User: What surface does this antibody Fv cover on its target, a thioredoxin-like fold domain-containing protein from Gammaproteobacteria?

Target: MRITLVKKVLADGQDCRKCRDVMERLERGDHLGRIDRILVADERNPGSAGWMVAQHYGVESAPFFVVHHDDGSEQVYTVFLAFVRDVLEPLGRPSP

Starting Fv: VH: QVQLVQSGAEVKKPGSSVKVSCKASGYTFTDYFMEWVRQAPGQGLEWMGIILPRTGRTDYNQRFKGRVTITADESTSTAYMELSSLRSEDTAVYYCARVLGPFSLGLGLWGQGTLVTVSS VL: DIVMTQTPLSLSVTPGQPASISCRSSQSLLYGGIDIFLHWYLQKPGQSPQLLIYEVSNRYSGVPDRFSGSGSGTDFTLKISRVEAEDVGVYYCMQTLQTPRTFGQGTKLEIK

In silico complex, binder last:
């Protein structure tokens, strides 16, 4: 399973508000290490990869997650709490 | 086979325009950035611009001062680069190139190149 | 624009010996804690450029394991552990953090 996070960078160079909130929650929950790739949709940069990924999945909002399963199936999460419930909670915290 | 096939070499006079085609096959044309790069004789690579074919969104290297126009035709899976007001300095090989995939921006697939010669 | 500077611009190597090419960006390519916006290409004589290393350190399909990439931030390195005759050509780094994309000036590799 591989997890891609797409976040948005605004015209002033700052992450979008929801993107900042999600990053903070991922840090507090010690989940940043579970994210394999962070891509951006940058309003100053039409060639940033997040725009292509968003178009590919028909997503109009950020942040969002793409989960790639080993069987080739994919799931897109545009709601952070659904991502937590369906992806992060089943994985649990790393244990010794 | 996944490939990009470009139109043939052209000889142009200063002040005219050239339009180079790049036909994609073997993949979903609309899902990937297509980028254009040129190389003057004996020189390095110079990025010209980018298009996302599904939306037609473009961005250009401002060094061309609005002389470049990149378009895409989904029905034929073909991208185009048009360079206007040609000068002798525009003599170069022009390449189209596609990104690796939806999640990666390395240019994994390149056309064969199109030589454009600008001379009086 | 992000300026990419390669050193050396020319490199002459005895077959079987290592080679190292440096690429420096005028600003950090690190974004969101992730450093994936630097790629390497080889242009063999008379050919189109070909992808060699993507996202700093990943070998593209079919690229021999004697090629490796490393680096972070502003400083990136391509290494060839044992140069072979087929490695002759011009090597370019490229940043994809933003548009315009920019390339290094190129490093010409020759066999002694």
């Amino acid at each position: 399973m591989r997890i891609t996070l797409v976040k948005k960078v605004l015209a002033d160079g700052q992450d979008c508000r929801k993107c900042r909130d999600v990053m903070e929650r991922l840090e507090r929950g010690d989940h940043l290490g579970r994210i394999d790739r962070i891509l951006v949709a940058d309003e100053r940069n039409p060639g940033s990869a997040g725009w292509m990924v968003a178009q590919h999945y028909g997503v109009e909002s950020a942040p969002f997650f793409v989960v790639h399963h080993d069987d080739g199936s994919e799931q897109v999460y545009t709601v952070f709490l659904a991502f937590v419930r369906d992806v992060l909670e089943p994985l649990g915290r790393p244990s010794p | 086979q996944v490939q990009l096939v470009q139109s043939g070499a052209e000889v142009k006079k200063p002040g005219s325009s050239v339009k180079v085609s790049c036909k994609a096959s073997g993949y979903t044309f609309t899902d990937y950035f297509m980028e254009w790069v040129r190389q003057a004789p004996g020189q390095g690579l110079e990025w010209m611009g980018i298009i996302l074919p599904r939306t037609g969104r473009t961005d250009y290297n401002q060094r061309f001062k609005g002389r470049v126009t990149i378009t895409a035709d989904e029905s034929t899976s073909t991208a185009y680069m048009e360079l206007s007001s040609l000068r002798s300095e525009d003599t170069a090989v022009y390449y189209c190139a596609r990104v690796l995939g939806p999640f990666s921006l390395g240019l994994g697939l390149w056309g064969q190149g199109t030589l454009v010669t600008v001379s009086s | 624009d992000i300026v990419m500077t390669q050193t050396p611009l020319s490199l002459s190597v005895t077959p079987g010996q290592p080679a190292s090419i440096s690429c420096r960006s005028s600003q950090s390519l690190l974004y969101g804690g992730i450093d994936i916006f630097l790629h390497w290409y080889l242009q063999k004589p008379g050919q189109s450029p070909q992808l060699l290393i993507y996202e700093v350190s990943n070998r593209y399909s079919g690229v021999p394991d004697r090629f490796s990439g490393s680096g972070s931030g502003t400083d990136f390195t391509l290494k060839i552990s044992r140069v072979e005759a087929e490695d002759v050509g011009v090597y370019y780094c490229m940043q994809t953090l933003q548009t315009p994309r920019t390339f290094g000036q190129g490093t010409k590799l020759e066999i002694k």

Expert: It covers the target's helical stretch from Ala49 to Tyr57, the preceding loop, and strand residues including Arg37 to Val40. Numbering is sequential along each chain, not by antibody convention. Every structure and binding outcome here is computed, not measured.

User: What does heavy-chain Ser104Arg do?

Expert: It ranks far worse than the starting design, which remains the parent, the best design so far. In CDR-H3, Ser104 grazes target Arg37. An arginine could bring crowding and charge repulsion, but the design has no reliable pose to confirm this.

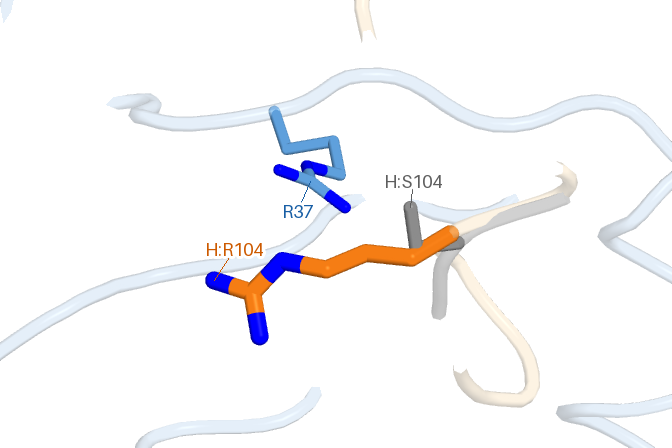
Heavy-chain Ser104Arg overlaid on the parent's pose near target Arg37, with the old side chain gray, the new orange and the target blue. Throughout, dashed lines are the polar contacts of just the one model drawn; the text follows the consensus of the predictions, so the two can differ.

User: And heavy-chain Phe33Leu/Arg54Tyr?

Expert: This ranks worse. In the parent, CDR-H1 Phe33 rests against target Gly47, Ser48 and Met52, while CDR-H2 Arg54 meets target Gln55. The new pose is uncertain, and neither swap can be blamed alone.

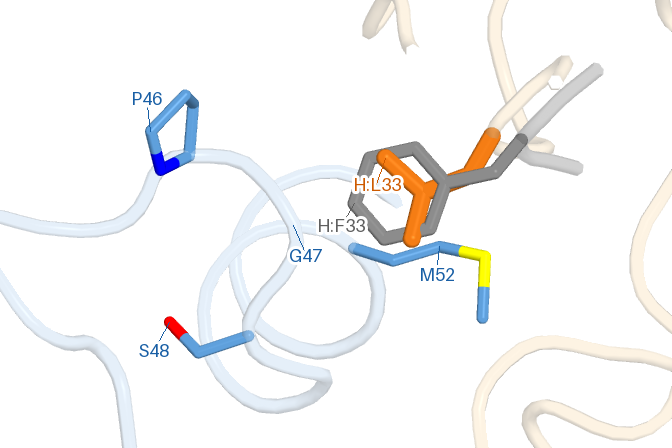
Heavy-chain Phe33Leu beside target Pro46, Gly47, Ser48 and Met52.

User: What about heavy-chain Phe33Met alone?

Expert: It is predicted to bind more weakly. Methionine is hydrophobic but flexible, so a flat, rigid ring may fit better against target Gly47, Ser48 and Met52. Its own contacts are unresolved.

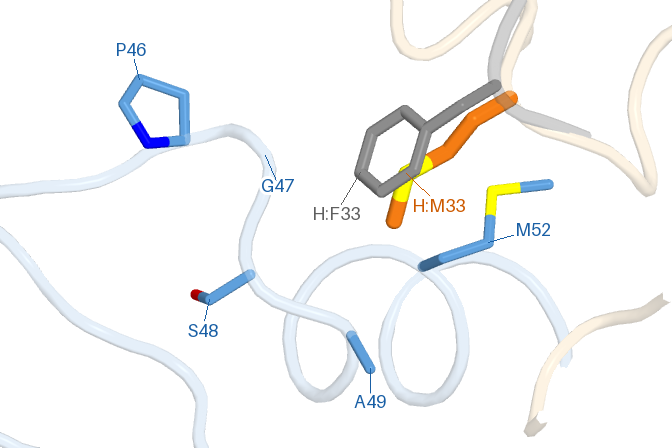
Heavy-chain Phe33Met with target Pro46 to Ala49 and Met52.

User: How does heavy-chain Phe33Tyr/Gly101Thr fare?

Expert: It ranks far worse, with no dependable pose. Tyrosine adds a hydroxyl to the ring, and threonine adds a branched side chain where CDR-H3 Gly101 skims target Met52. Either could crowd the interface.

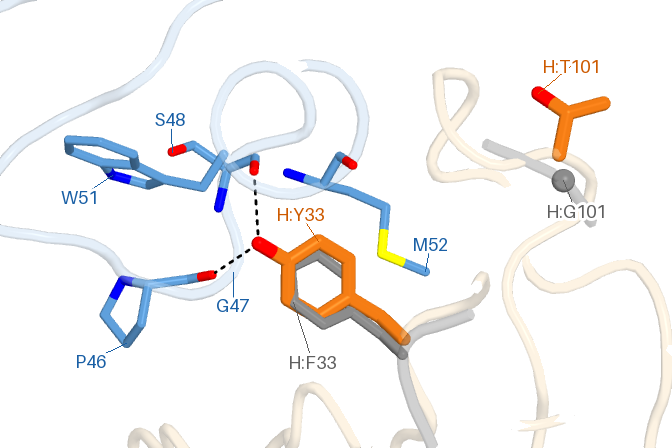
Heavy-chain Phe33Tyr/Gly101Thr near target Gly47, Trp51 and Met52.

User: And heavy-chain Thr30Ser with light-chain Gln98Tyr?

Expert: Predicted binding is much weaker. Thr30 hydrogen-bonds to target Gln55 through its backbone, which serine could also do, while CDR-L3 Gln98 only brushes target Asn45. These contacts do not explain the drop, and the new pose is unclear.

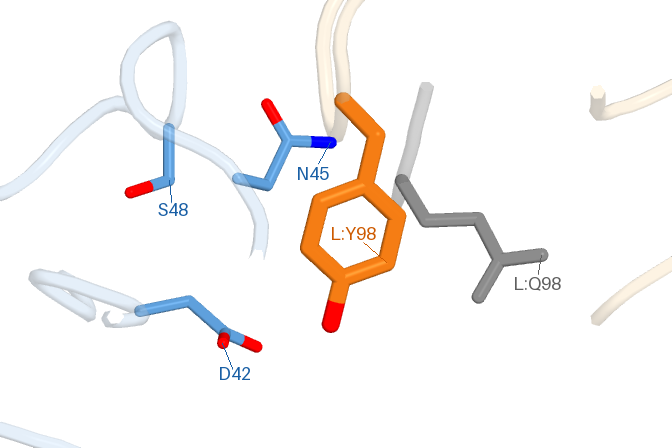
Light-chain Gln98Tyr near target Asp42, Asn45 and Ser48.

User: What happens with light-chain Tyr31Gly/Arg101Gly?

Expert: The design ranks worse. CDR-L1 Tyr31 lies against target Lys7 and Val40 and hydrogen-bonds to Asp15, while CDR-L3 Arg101 bonds to the target's Gly47 backbone. Glycines remove both side chains and may loosen the loops; no convincing pose emerges.

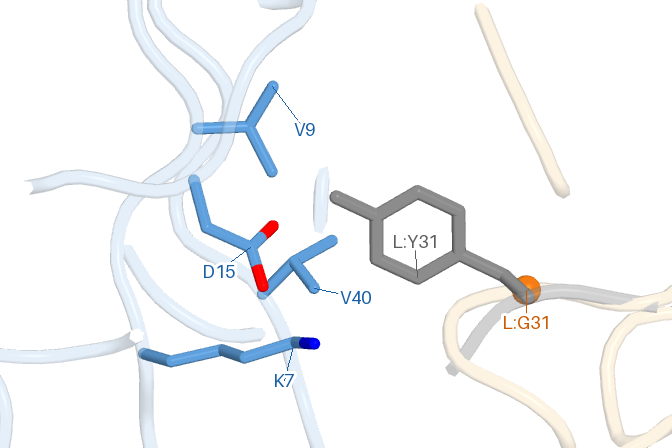
Light-chain Tyr31Gly overlaid on the parent's pose, with target Lys7, Asp15 and Val40.

User: Heavy-chain Pro102Trp with light-chain Thr99Ser?

Expert: That ranks far worse. Pro102 sits against target His56, and Thr99 hydrogen-bonds to target Asn45. Tryptophan may overfill the space or reshape CDR-H3, but the pose is doubtful and serine may contribute.

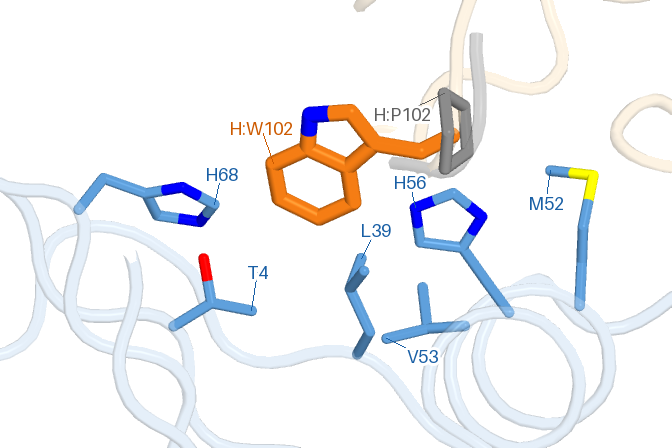
Heavy-chain Pro102Trp overlaid on the parent's pose, with target Met52, Val53 and His56.

User: What about heavy-chain Leu52Ile?

Expert: It ranks far better and becomes the parent. In CDR-H2, leucine contacts only target Gln55, whereas isoleucine also reaches Met52 and His56. Branching nearer the backbone seems to suit this helix.

The pose shifts too. Heavy-chain Phe33 and Arg54 gain target His56 while giving up Gly47 and Gln55, respectively. Heavy-chain Ile50 gains target Met52, and heavy-chain Asp59 leaves target Pro46. The benefit may come from this whole rearrangement.

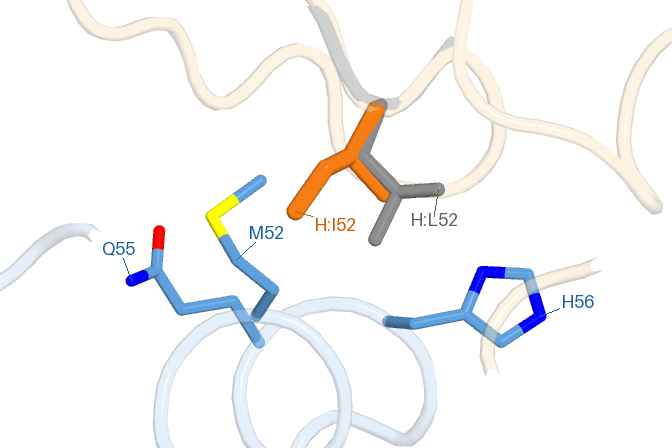
Heavy-chain Leu52Ile with target Met52, Gln55 and His56, the old binder overlaid on the new pose.

User: And heavy-chain Phe33Leu with light-chain Leu97Val?

Expert: This ranks far worse than the new parent. Phe33 now lies against target Met52 and His56, while Leu97 only skims target Gly47 to Ala49. Losing the ring is a plausible cause, though the swaps are not separated and the pose is unreliable.

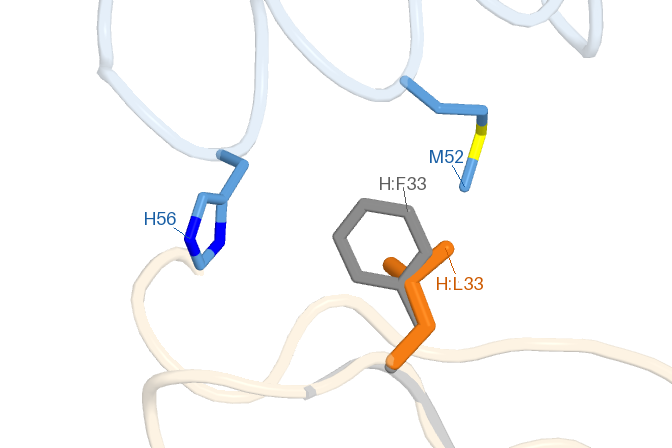
Heavy-chain Phe33Leu overlaid on the parent's pose beside target Met52 and His56.

User: What if heavy-chain Phe33Leu comes with light-chain Tyr31Leu?

Expert: The pair is predicted to bind far more weakly. In this parent, Tyr31 touches target Val40 and hydrogen-bonds to Asp42. The leucines remove that hydroxyl and both rings, and where they settle is uncertain.

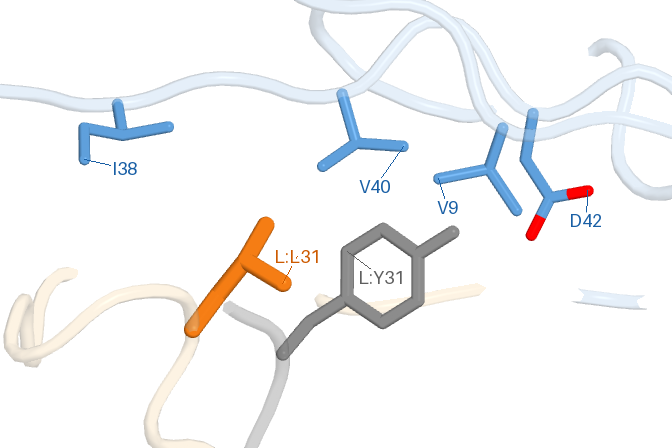
Light-chain Tyr31Leu near target Val9, Ile38, Val40 and Asp42.

User: How about light-chain Tyr31Phe/Glu55Trp?

Expert: It ranks far worse, without a trustworthy pose. Phenylalanine cannot hydrogen-bond to target Asp42, and tryptophan replaces the CDR-L2 glutamate that forms a salt bridge with target Arg37. Trading that charge for bulk may be costly.

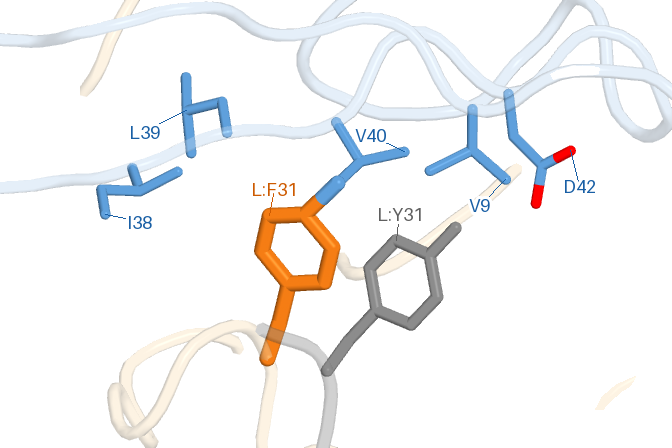
Light-chain Tyr31Phe beside target Val40 and Asp42.

User: And light-chain Tyr31Asp/Phe37Tyr?

Expert: This ranks better, and both swaps carry forward. Asp31 keeps contact with target Val40 without bonding to Asp42, so that bond appears dispensable. Tyr37, also in CDR-L1, meets target Ala49 as phenylalanine does. No new contact explains the gain.

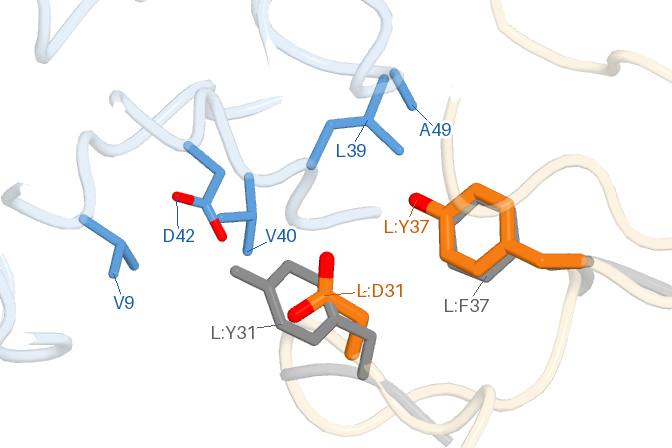
Light-chain Tyr31Asp/Phe37Tyr with target Val40, Asp42 and Ala49.

User: What does heavy-chain Thr55Ile with light-chain Thr99Ser do?

Expert: It ranks far worse. Ile55 touches target Gln55 but lacks threonine's hydroxyl and loses the hydrogen bond to that residue's backbone. The smaller Ser99 scarcely reaches target Gly47, where Thr99 rests, and light-chain Tyr37 loses target Ala49. Any of these losses could matter.

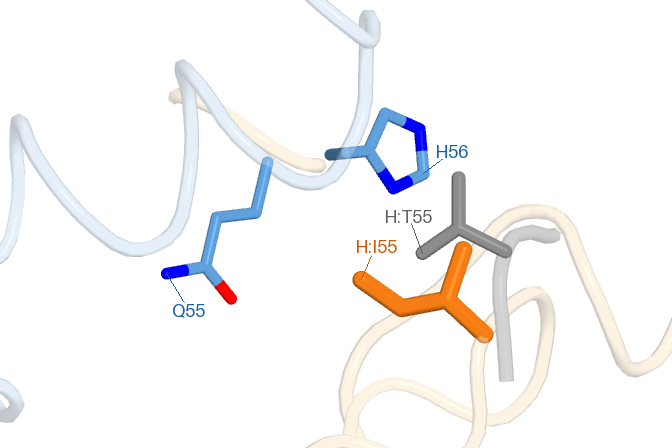
Heavy-chain Thr55Ile beside target Gln55 and His56.

User: Light-chain Ile34Gly/Asp35Asn?

Expert: The design is predicted to bind more tightly and becomes the parent. Glycine gives up only a glancing contact with target Ile38. Asp35 has no stable partner, whereas Asn35 hydrogen-bonds to target Arg37 and the Ile38 backbone. An amide can donate hydrogen bonds as well as accept them, which may suit this strand, though glycine could also help CDR-L1 adjust.

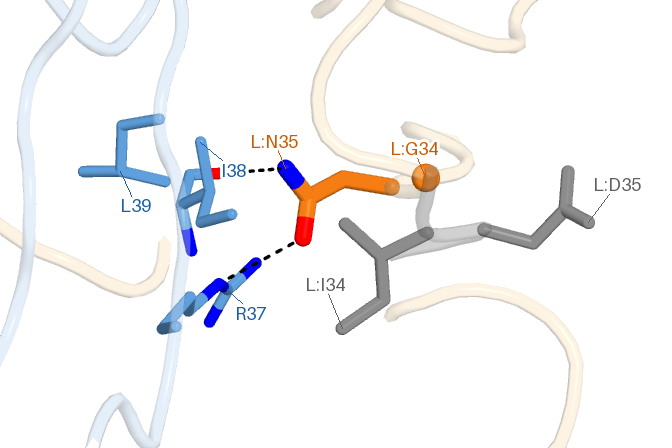
Light-chain Ile34Gly/Asp35Asn along target Arg37, Ile38 and Leu39.

User: And heavy-chain Phe103Asn with light-chain Gly33Ala?

Expert: It ranks about the same, so the parent stays. CDR-H3 Phe103 nestles among target Thr4, Leu39, Val53, Tyr57, Val66 and His68. Asparagine keeps only the Leu39 packing and the backbone bond to target Arg37, but adds a hydrogen bond to Thr4. Ala33 presses on target Ile38, which glycine merely grazes. These gains may offset the lost packing.

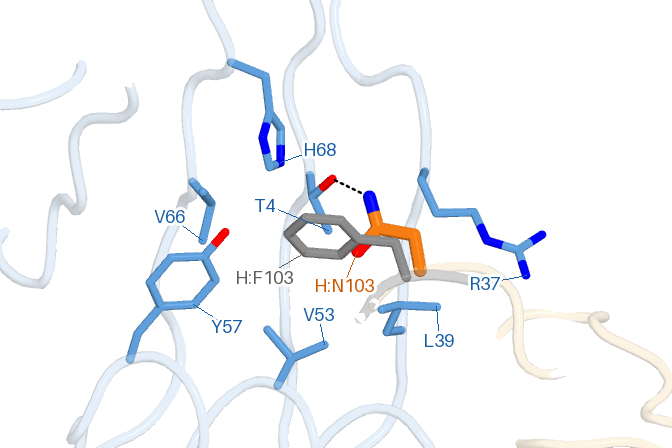
Heavy-chain Phe103Asn among target Thr4, Leu39, Val53, Tyr57 and His68.

User: What about light-chain Tyr37Ile/Arg101Gly?

Expert: Predicted binding is weaker. Ile37 loses target Ala49 and only brushes Arg37, while Gly101 loses the bond to the target's Gly47 backbone. Bonds from heavy-chain Thr55 to target Gln55 and light-chain Asn35 to target Arg37 also disappear, suggesting a wider disturbance.

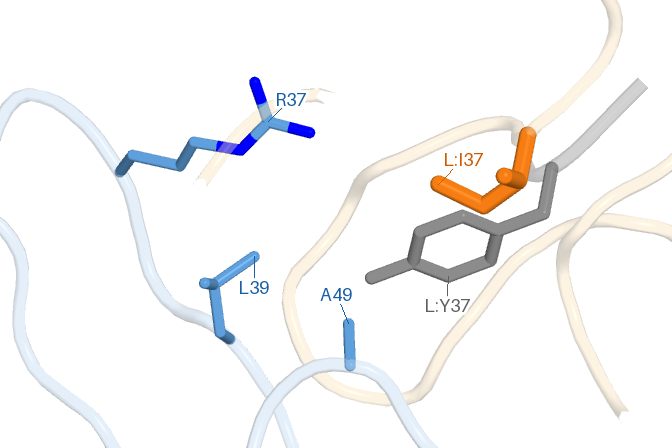
Light-chain Tyr37Ile near target Arg37, Leu39 and Ala49.

User: And heavy-chain Ile52Glu?

Expert: It ranks worse. Glutamate keeps target Gln55 but loses Met52 and His56, plausibly because a charged group suits this packing poorly. The pose shifts, and heavy-chain Phe33, Ile50 and Arg54 lose the helix contacts gained with isoleucine. New contacts from heavy-chain Thr30, Asp31 and Phe33 apparently do not compensate.

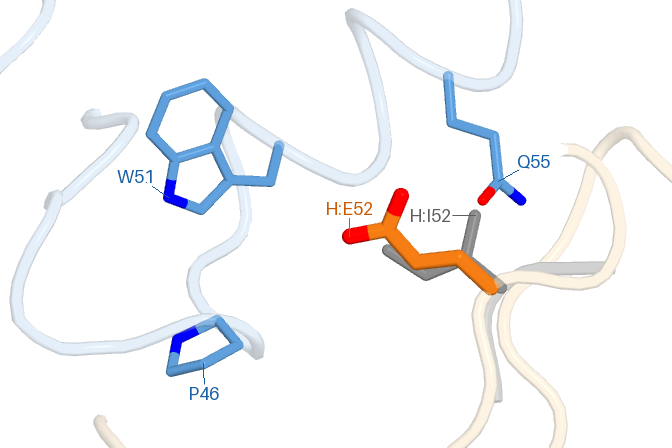
Heavy-chain Ile52Glu with target Pro46, Trp51 and Gln55, the old binder overlaid on the new pose.

User: Which design is best overall?

Expert: The one carrying heavy-chain Leu52Ile and light-chain Tyr31Asp/Ile34Gly/Asp35Asn/Phe37Tyr. It ranks far better than the start, and its interface is predicted with confidence.

Sequence: VH: QVQLVQSGAEVKKPGSSVKVSCKASGYTFTDYFMEWVRQAPGQGLEWMGIIIPRTGRTDYNQRFKGRVTITADESTSTAYMELSSLRSEDTAVYYCARVLGPFSLGLGLWGQGTLVTVSS VL: DIVMTQTPLSLSVTPGQPASISCRSSQSLLDGGGNIYLHWYLQKPGQSPQLLIYEVSNRYSGVPDRFSGSGSGTDFTLKISRVEAEDVGVYYCMQTLQTPRTFGQGTKLEIK

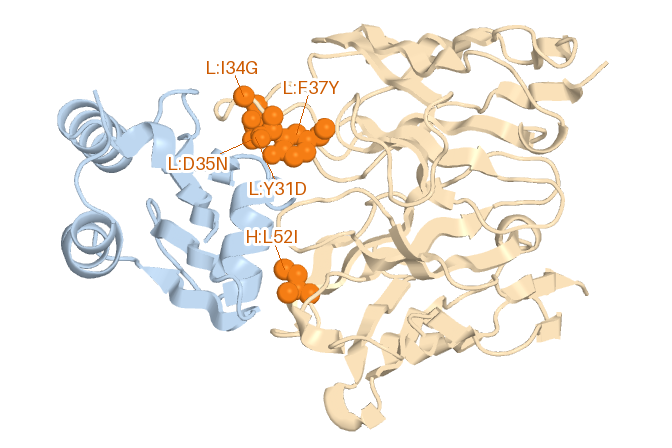
The final complex, target pale blue and binder pale orange, with side chains that differ from the start as orange spheres.

User: So what does this target want from a binder?

Expert: The predictions favor hydrophobic packing on target Met52 and His56, most clearly from isoleucine at heavy-chain 52, alongside heavy-chain Phe33, Ile50 and Pro102. Heavy-chain Phe103 covers the patch around target Leu39, although asparagine is tolerated there together with light-chain Ala33.

They also favor polar partners around that core: light-chain Asn35 and Glu55 for target Arg37, and heavy-chain Thr55 and light-chain Arg101 for the target backbone. Light-chain Asp31 and Tyr37 suit target Val40 and Ala49. These preferences rest on paired swaps, so they are less certain.

They disfavor glutamate at heavy-chain 52, arginine at heavy-chain 104, and every tested design that replaces heavy-chain Phe33, enlarges heavy-chain Gly101 or Pro102, or trims light-chain Thr99 to serine.